The target is an aldehyde-activating protein from Rhizobium: MTRLATCCCGELSATTNGPPAMVALCNCRSCQRRTGSAFGVAVLFNSENVQCAGEAKGYTRAGDSGHDVTFNFCPGCGTTVYWMPDAYPGFTAVGLGCFEDPSGLEPETVVYGRLQHPWVKLQAG

The starting design is a 90-residue minibinder: NTHHLSKPEREELALLTKLYKAILRQLIEHFDYKLKNDGKNDEETERKRQEAIRMLENAKFSSPAEVEAGFAEIQRVFGDDDDEVDHLMQ

Structure prediction before any mutation:
């Protein structure tokens, strides 16, 4: 299955082929700030199955153990579309909200559950 | 024993196993950092660190389905902790 993910204005994109290796919902404060939302959802793929197009700018966040993450965002509209975390070589993450059709990309891994807002209810299955 | 898997299945198994091991390494690094810098609740943190090490040492899978069960186990054991390890998955 081929899927298209884009920034808000459409100028930065990622095309994915095949199923993701993982879909992770993260409640951490950094993911909340990055997305401006209640949590972030990362869809992880083998990098060989992701083709990126358009101009991106990077924002690098330093990690506690020395592993940096550089998020690629659209310079025109600011949307972060994809990133390749140093700690996970060979994997490319794509923001769930960037997909035109996110059907079947339900989170299977939820992390930082203690930081989940009490008004968020996640449906099993 | 993976010789019964198709080439795509062997490739998927290798990729998922690589991800599984990377996650456990990040958990171990996080617990190492916490033990060095927090000083409190060391017994539980050390127990979790040793559990992650054990899981990493035993990470041998015969199919992609077994690795998926491994991801579920990681979530069960570590997913509700109030540690900061989850930053490493982003």
């Amino acid at each position: 299955m081929t899927r298209l993910a884009t920034c808000c204005c459409g100028e930065l994109s990622a095309t994915t082929n095949g199923p993701p290796a993982m879909v992770a919902l993260c409640n951490c404060r950094s993911c909340q700030r990055r997305t401006g939302s209640a949590f972030g959802v990362a869809v992880l793929f083998n990098s060989e199955n992701v083709q990126c197009a358009g101009e991106a700018k990077g924002y690098t966040r330093a990690g506690d153990s020395g592993h940096d993450v550089t998020f690629n965002f659209c310079p025109g509209c600011g949307t972060t579309v994809y990133w390749m975390p140093d700690a996970y070589p060979g994997f490319t993450a794509v923001g769930l909200g960037c997909f035109e059709d996110p059907s079947g990309l339900e989170p299977e891994t939820v992390v930082y559950g203690r930081l989940q807002h009490p008004w968020v209810k996640l449906q099993a299955g | 024993n993976t010789h019964h898997l198709s080439k795509p299945e062997r490739e998927e198994l290798a990729l998922l196993t690589k991800l599984y091991k990377a996650i456990l390494r990040q958990l171990i690094e996080h617990f190492d950092y916490k033990l060095k810098n927090d000083g409190k609740n060391d017994e539980e943190t050390e127990r979790k660190r040793q559990e992650a090490i054990r899981m990493l040492e035993n990470a041998k899978f015969s199919s992609p389905a077994e690795v998926e069960a491994g991801f579920a186990e990681i979530q069960r054991v570590f997913g509700d902790d109030d540690d900061e390890v989850d930053h490493l998955m982003q």

The site spans target strands carrying Ala21, Met22, Leu44, Phe91 and Val111, along with loop residues such as Tyr88 and Tyr112. The binder meets it with helices 1, 3 and 4. Every structure and binding effect described here is computed, not measured. Each trial mutates the running best, initially the starting design, and only improvements carry forward.

Problem: Binder Phe71, in helix 3, rests on target Met22, and loop residue Gly79 grazes target Tyr112. Is predicted binding better or worse after Phe71Val and Gly79Phe?

Solution: Far worse, with no reliable bound pose. Valine may leave Met22 uncovered, or phenylalanine may strain the loop, but the trial cannot separate the two.

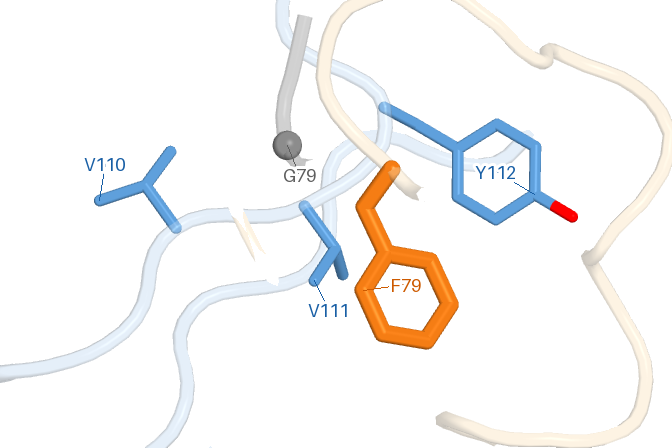
Gly79Phe, with the old residue gray, the new one orange, and target Val110, Val111 and Tyr112 blue. Only one of the repeated predictions is pictured each time, with dashes for its possible hydrogen bonds; the text goes by what most predictions agree on, which may be fewer bonds.

Problem: Binder Leu19, in helix 1, nestles among target Ala21, Met22, Leu44, Tyr88 and Phe91. How does Leu19Ser alter the modelled interaction?

Solution: It is greatly diminished, and the binder cannot be placed with confidence. Small, polar serine probably leaves this hydrophobic pocket unfilled.

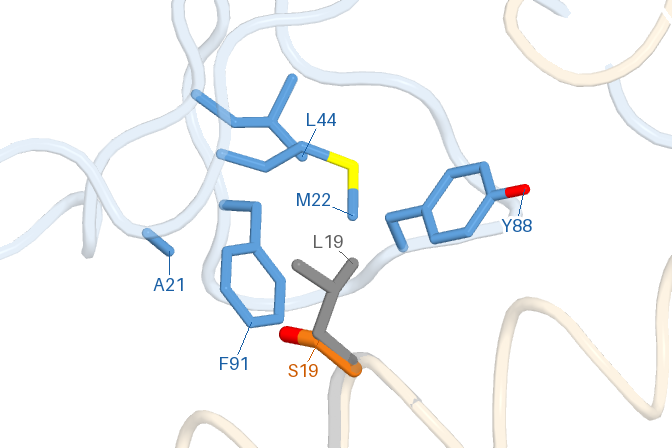
Leu19Ser laid onto the earlier pose, with target Ala21, Met22, Leu44, Tyr88 and Phe91.

Problem: Binder Ile23, in helix 1, leans on target Tyr88, while Val85, in helix 4, has no regular partner. Up, down or flat: where do Ile23Pro and Val85Asp send predicted binding?

Solution: Sharply down, with no convincing pose. Proline breaks helical hydrogen bonding, and aspartate adds charge to an already acidic stretch, so either could be responsible.

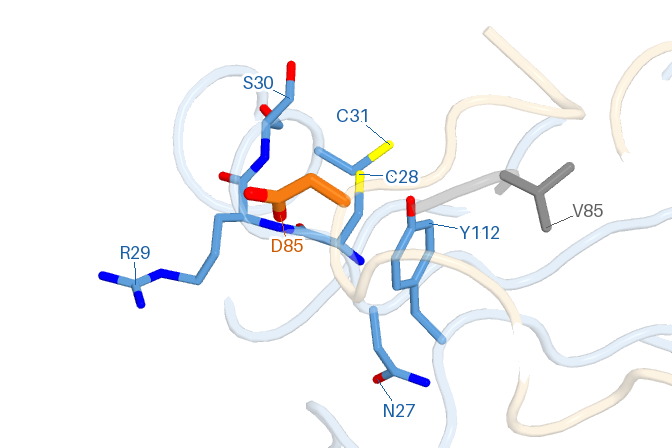
Val85Asp laid onto the earlier pose, with target Asn27 through Cys31 and Tyr112.

Problem: Binder Glu68, in helix 3, sits close to target Glu108. Would you expect Glu68Lys to loosen the binder's hold?

Solution: No, the predicted hold tightens, and Lys68 joins the running best. It makes no consistent contact in this model, so the likely benefit is relief from repulsion between two negative charges.

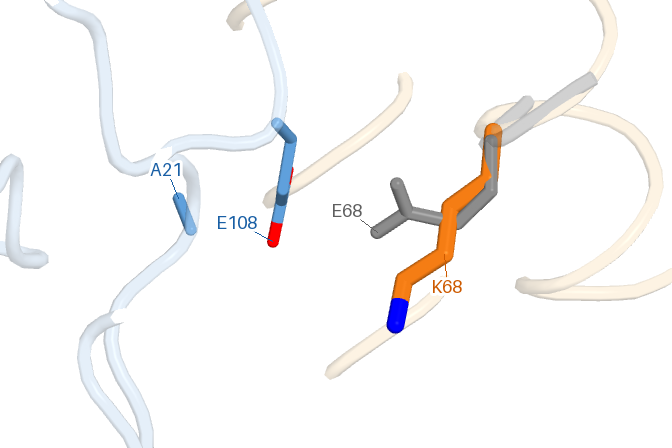
Glu68Lys with target Ala21 and Glu108.

Problem: Binder Gly79 now has no lasting contact, and Asp82, in helix 4, lies against target Arg114. Do Gly79Leu and Asp82Ala make a stronger binder?

Solution: No, it should bind about as well, so neither is kept. Leu79 reaches target Val111, but Ala82 lets go of Arg114 and binder Leu19 loses target Tyr88. The gain and losses may cancel.

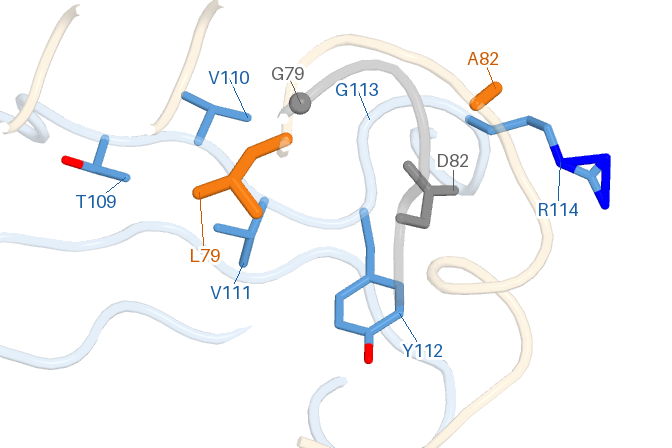
Gly79Leu and Asp82Ala with target Thr109 through Arg114.

Problem: Binder Met89, ending helix 4, touches target Ala24, Cys26, Ala42 and Val111. The binder's terminal Gln90 hydrogen-bonds to target Arg61. Would binding be better or worse after Met89Thr and Gln90Glu?

Solution: Neither, it is predicted to be similar, and the running best stands. Thr89 retains only Cys26 of those partners, adding a backbone hydrogen bond to target Trp83. Glu90 forms salt bridges with target Arg34 and Arg61 and a hydrogen bond to Ser30. These polar gains may offset the lost packing.

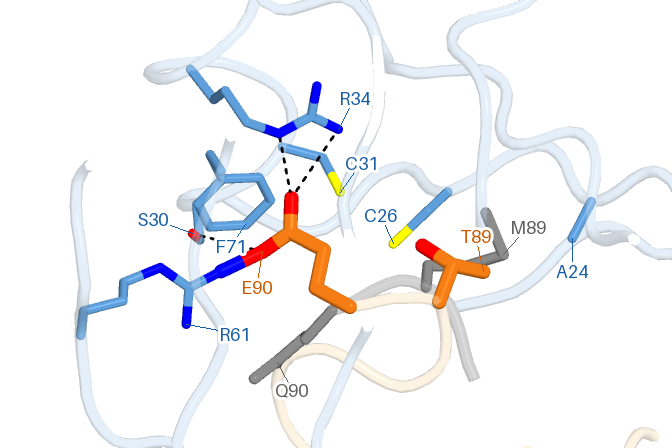
Met89Thr and Gln90Glu with target Ala24, Cys26, Ser30, Arg34 and Arg61.

Problem: Binder Val85 now brushes target Val111. How does Val85Tyr alter the interaction?

Solution: The predicted interaction is essentially unaltered, so valine stays. Tyrosine settles against target Thr109 and Val111, but this extra contact brings no evident benefit.

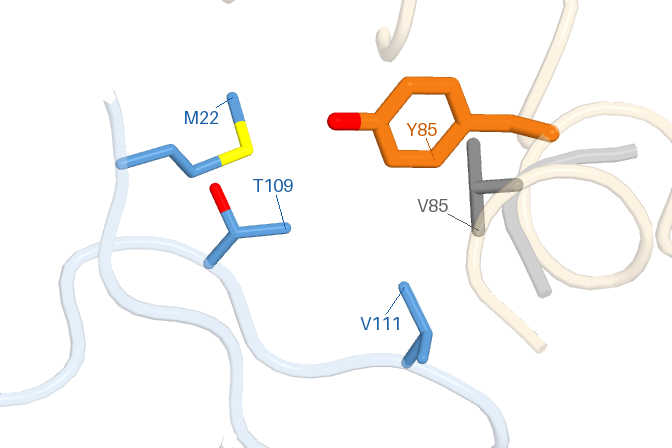
Val85Tyr with target Met22, Thr109 and Val111.

Problem: Binder Leu19 contacts target Met22, Leu44, Tyr88 and Phe91, and binder Ile23 also meets Tyr88. Do Leu19His and Ile23Ala move predicted binding up, down or nowhere?

Solution: Far down, leaving no trustworthy pose. Histidine brings polarity to a greasy pocket, while alanine offers Tyr88 less surface. That fits the serine result at position 19, though here either mutation could contribute.

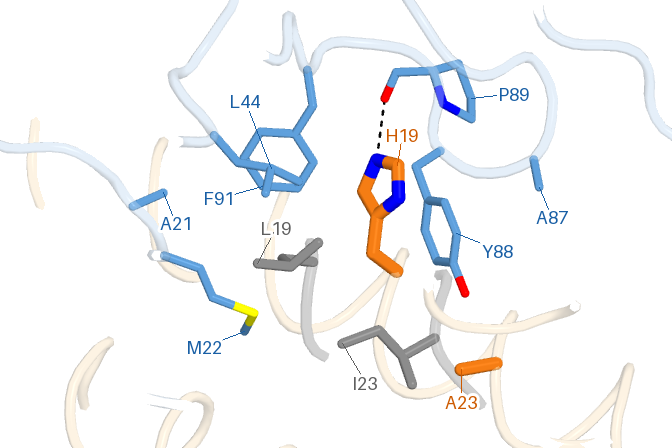
Leu19His and Ile23Ala with target Met22, Leu44, Tyr88 and Phe91.

Problem: Binder Tyr33, in helix 1, skims target Asp64. Binder Asp86, in helix 4, rests on target Tyr112 and hydrogen-bonds to its backbone. Would you expect Tyr33Phe and Asp86Gly to loosen the hold?

Solution: No, the modelled hold is about the same, and neither is adopted. Phe33 still skims Asp64, while Gly86 only grazes target Cys26, Val111 and Tyr112. The aspartate's hydrogen bond appears dispensable.

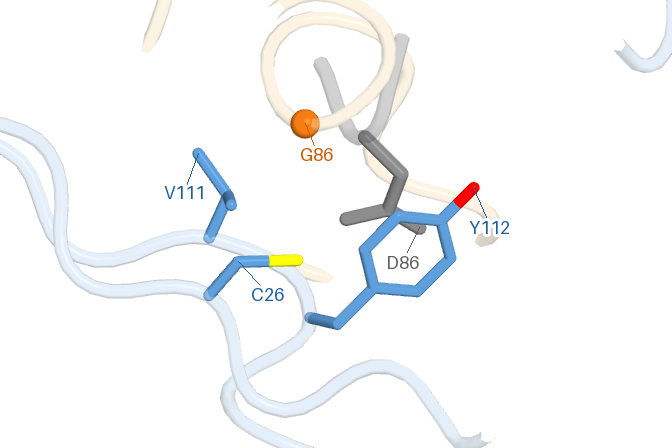
Asp86Gly with target Cys26, Val111 and Tyr112.

Problem: Binder Gln90 lies against target Arg61 and hydrogen-bonds to it. Is the Gln90Phe variant a stronger binder?

Solution: Yes, it is predicted to be stronger and becomes the running best. The ring fits against target Ala24, Cys26, Cys31 and Ala42, with a backbone hydrogen bond to Arg61. Binder Asp83 and Asp86 also gain salt bridges to target Arg114 and Arg61, respectively. Covering this nonpolar patch seems more useful than the charge pairing glutamate offered.

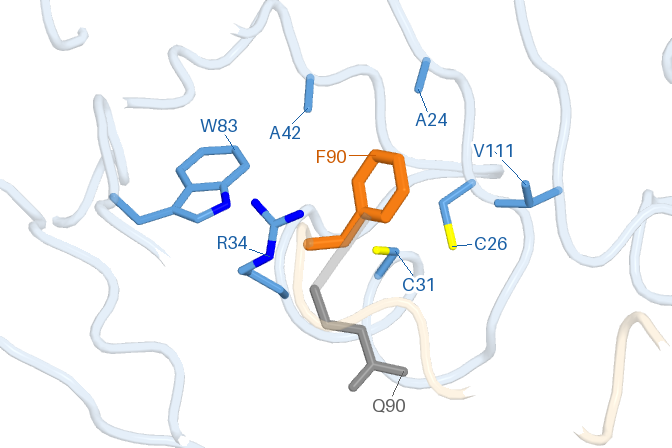
Gln90Phe with target Ala24, Cys26, Cys31 and Ala42.

Problem: Binder Val85 now makes a backbone hydrogen bond to target Tyr112. Would binding be better or worse after Val85Thr?

Solution: Neither, the prediction is similar, and valine remains. Threonine preserves the bond, as a backbone contact readily allows. Together with the tyrosine result, this suggests some tolerance for uncharged side chains here.

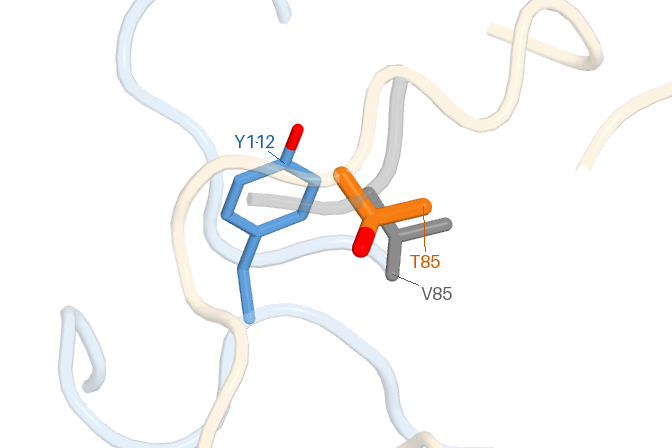
Val85Thr with target Tyr112.

Problem: Binder Leu15, in helix 1, touches target Ala21, Asn46 and Phe91, while Asp80, in helix 4, just reaches target Arg114. How do Leu15Phe and Asp80Trp alter the interaction?

Solution: The computed interaction is greatly diminished, and both are dropped. Phe15 keeps those partners and adds target Phe45, and Trp80 meets target Val111. Binder Asp83, His87 and Leu88 lose packing contacts, hinting that added bulk unsettles helix 4, but the contacts do not clearly explain so large a fall.

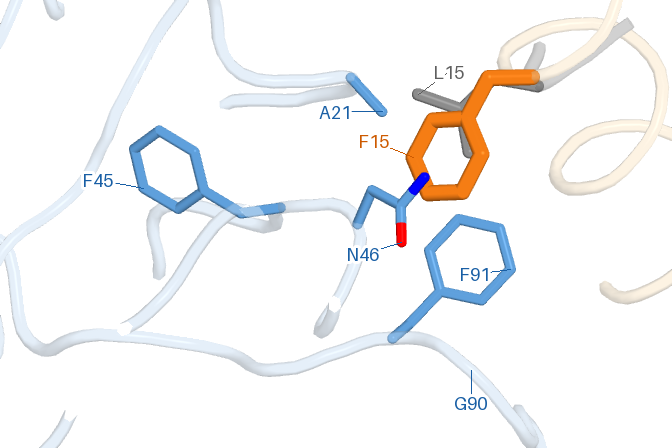
Leu15Phe with target Ala21, Phe45, Asn46 and Phe91.

Problem: Binder Leu15 sits against target Ala21, Asn46 and Phe91, and Ala22, two helical turns along, touches target Tyr88. Up, down or flat: how do Leu15His and Ala22Leu affect predicted binding?

Solution: Up, and both enter the running best. His15 keeps Asn46 and hydrogen-bonds to target Glu48, while Leu22 spreads across target Tyr88, Pro89 and Phe91. Either the new bond or the broader hydrophobic cover could outweigh binder Lys18 losing its hydrogen bond to the Pro89 backbone.

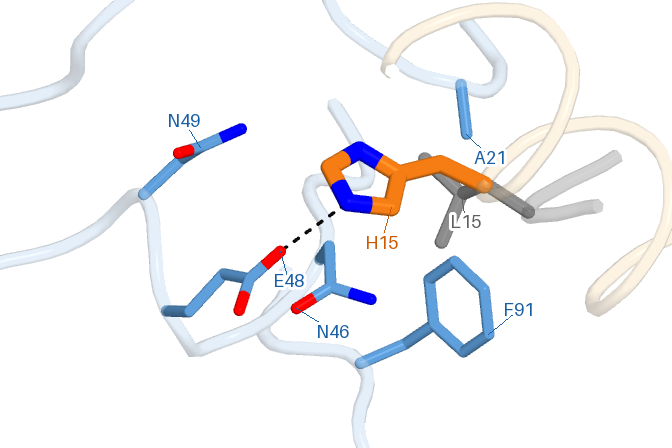
Leu15His with target Ala21, Asn46, Glu48 and Phe91.

Problem: Binder Asp82 currently has no stable partner, and Asp86 lies on target Val111. Would you expect Asp82Ala and Asp86Leu to loosen the hold?

Solution: No, the predicted hold tightens, and both carry forward. Ala82 remains unengaged, while Leu86 spans target Met22 and Val111. Leucine plausibly suits those nonpolar neighbours better than charged aspartate or tiny glycine, though neither mutation is tested alone.

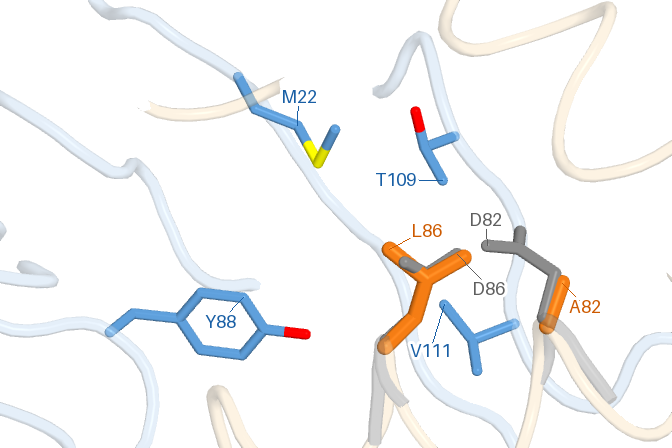
Asp82Ala and Asp86Leu with target Met22, Tyr88, Thr109 and Val111.

Problem: Binder Thr2, in the opening loop, makes no persistent contact, while His15 engages target Asn46 and Glu48. Do Thr2Asn and His15Leu make a stronger binder?

Solution: No, it is expected to bind about as well, so the running best stands. Leu15 trades Glu48 for target Ala21 and Phe91. This hints that Leu22 matters more than His15 in their joint gain, assuming Thr2Asn is neutral.

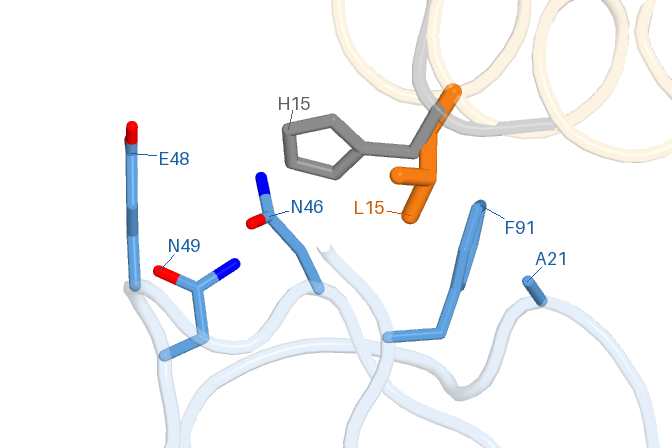
His15Leu with target Ala21, Asn46, Glu48 and Phe91.

Problem: Binder His15 hydrogen-bonds to target Glu48, and binder Leu88, in helix 4, touches target His67 and Ala87. Would binding be better or worse after His15Leu and Leu88Met?

Solution: Neither, predicted binding is similar, and the pair is set aside. Leu15 again meets target Ala21, Asn46 and Phe91, and Met88 keeps leucine's partners, probably because it offers comparable nonpolar bulk.

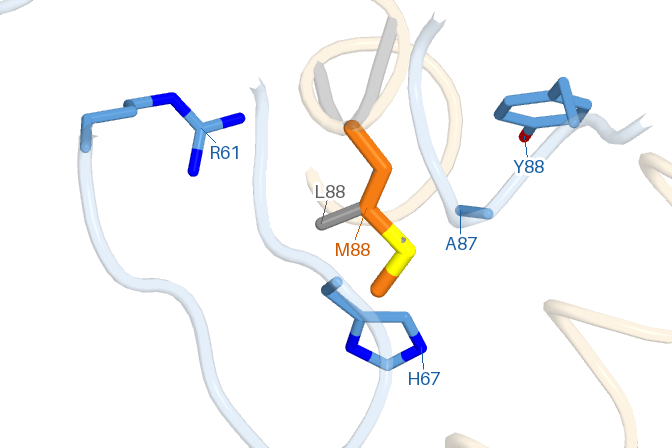
Leu88Met with target Arg61, His67, Ala87 and Tyr88.

The overall best carries Leu15His, Ala22Leu, Glu68Lys, Asp82Ala, Asp86Leu and Gln90Phe. It has a confidently modelled interface and is predicted to bind far better than the start.

Its sequence is: NTHHLSKPEREELAHLTKLYKLILRQLIEHFDYKLKNDGKNDEETERKRQEAIRMLENAKFSSPAEVKAGFAEIQRVFGDDADEVLHLMF

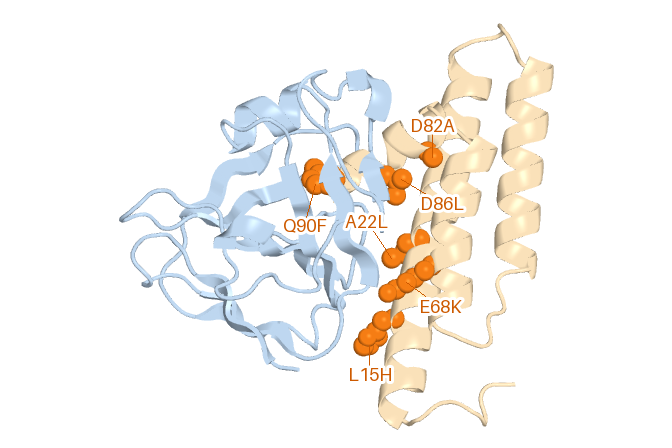
The final complex, with the target pale blue, the binder pale orange, and side chains that differ from the start as orange spheres.

The predictions favor a binder that covers this target's nonpolar patches. On helix 1, that means leucine at 19, against target Met22, Leu44, Tyr88 and Phe91, supported by hydrophobic side chains at binder positions 22 and 23. Further along, the best design keeps binder Phe71 on target Met22, places Leu86 on target Met22 and Val111, and sets Phe90 among target Ala24, Cys26, Cys31 and Ala42. Lysine is preferred to glutamate at binder position 68, and in the final model it forms a salt bridge with target Glu108.

There is room for histidine or leucine at binder position 15, valine, threonine or tyrosine at 85, and leucine or methionine at 88. The clearest thing to avoid is a polar residue at 19. The predictions also strongly disfavor three pairs whose members cannot be judged separately: Phe71Val with Gly79Phe, Ile23Pro with Val85Asp, and Leu15Phe with Asp80Trp.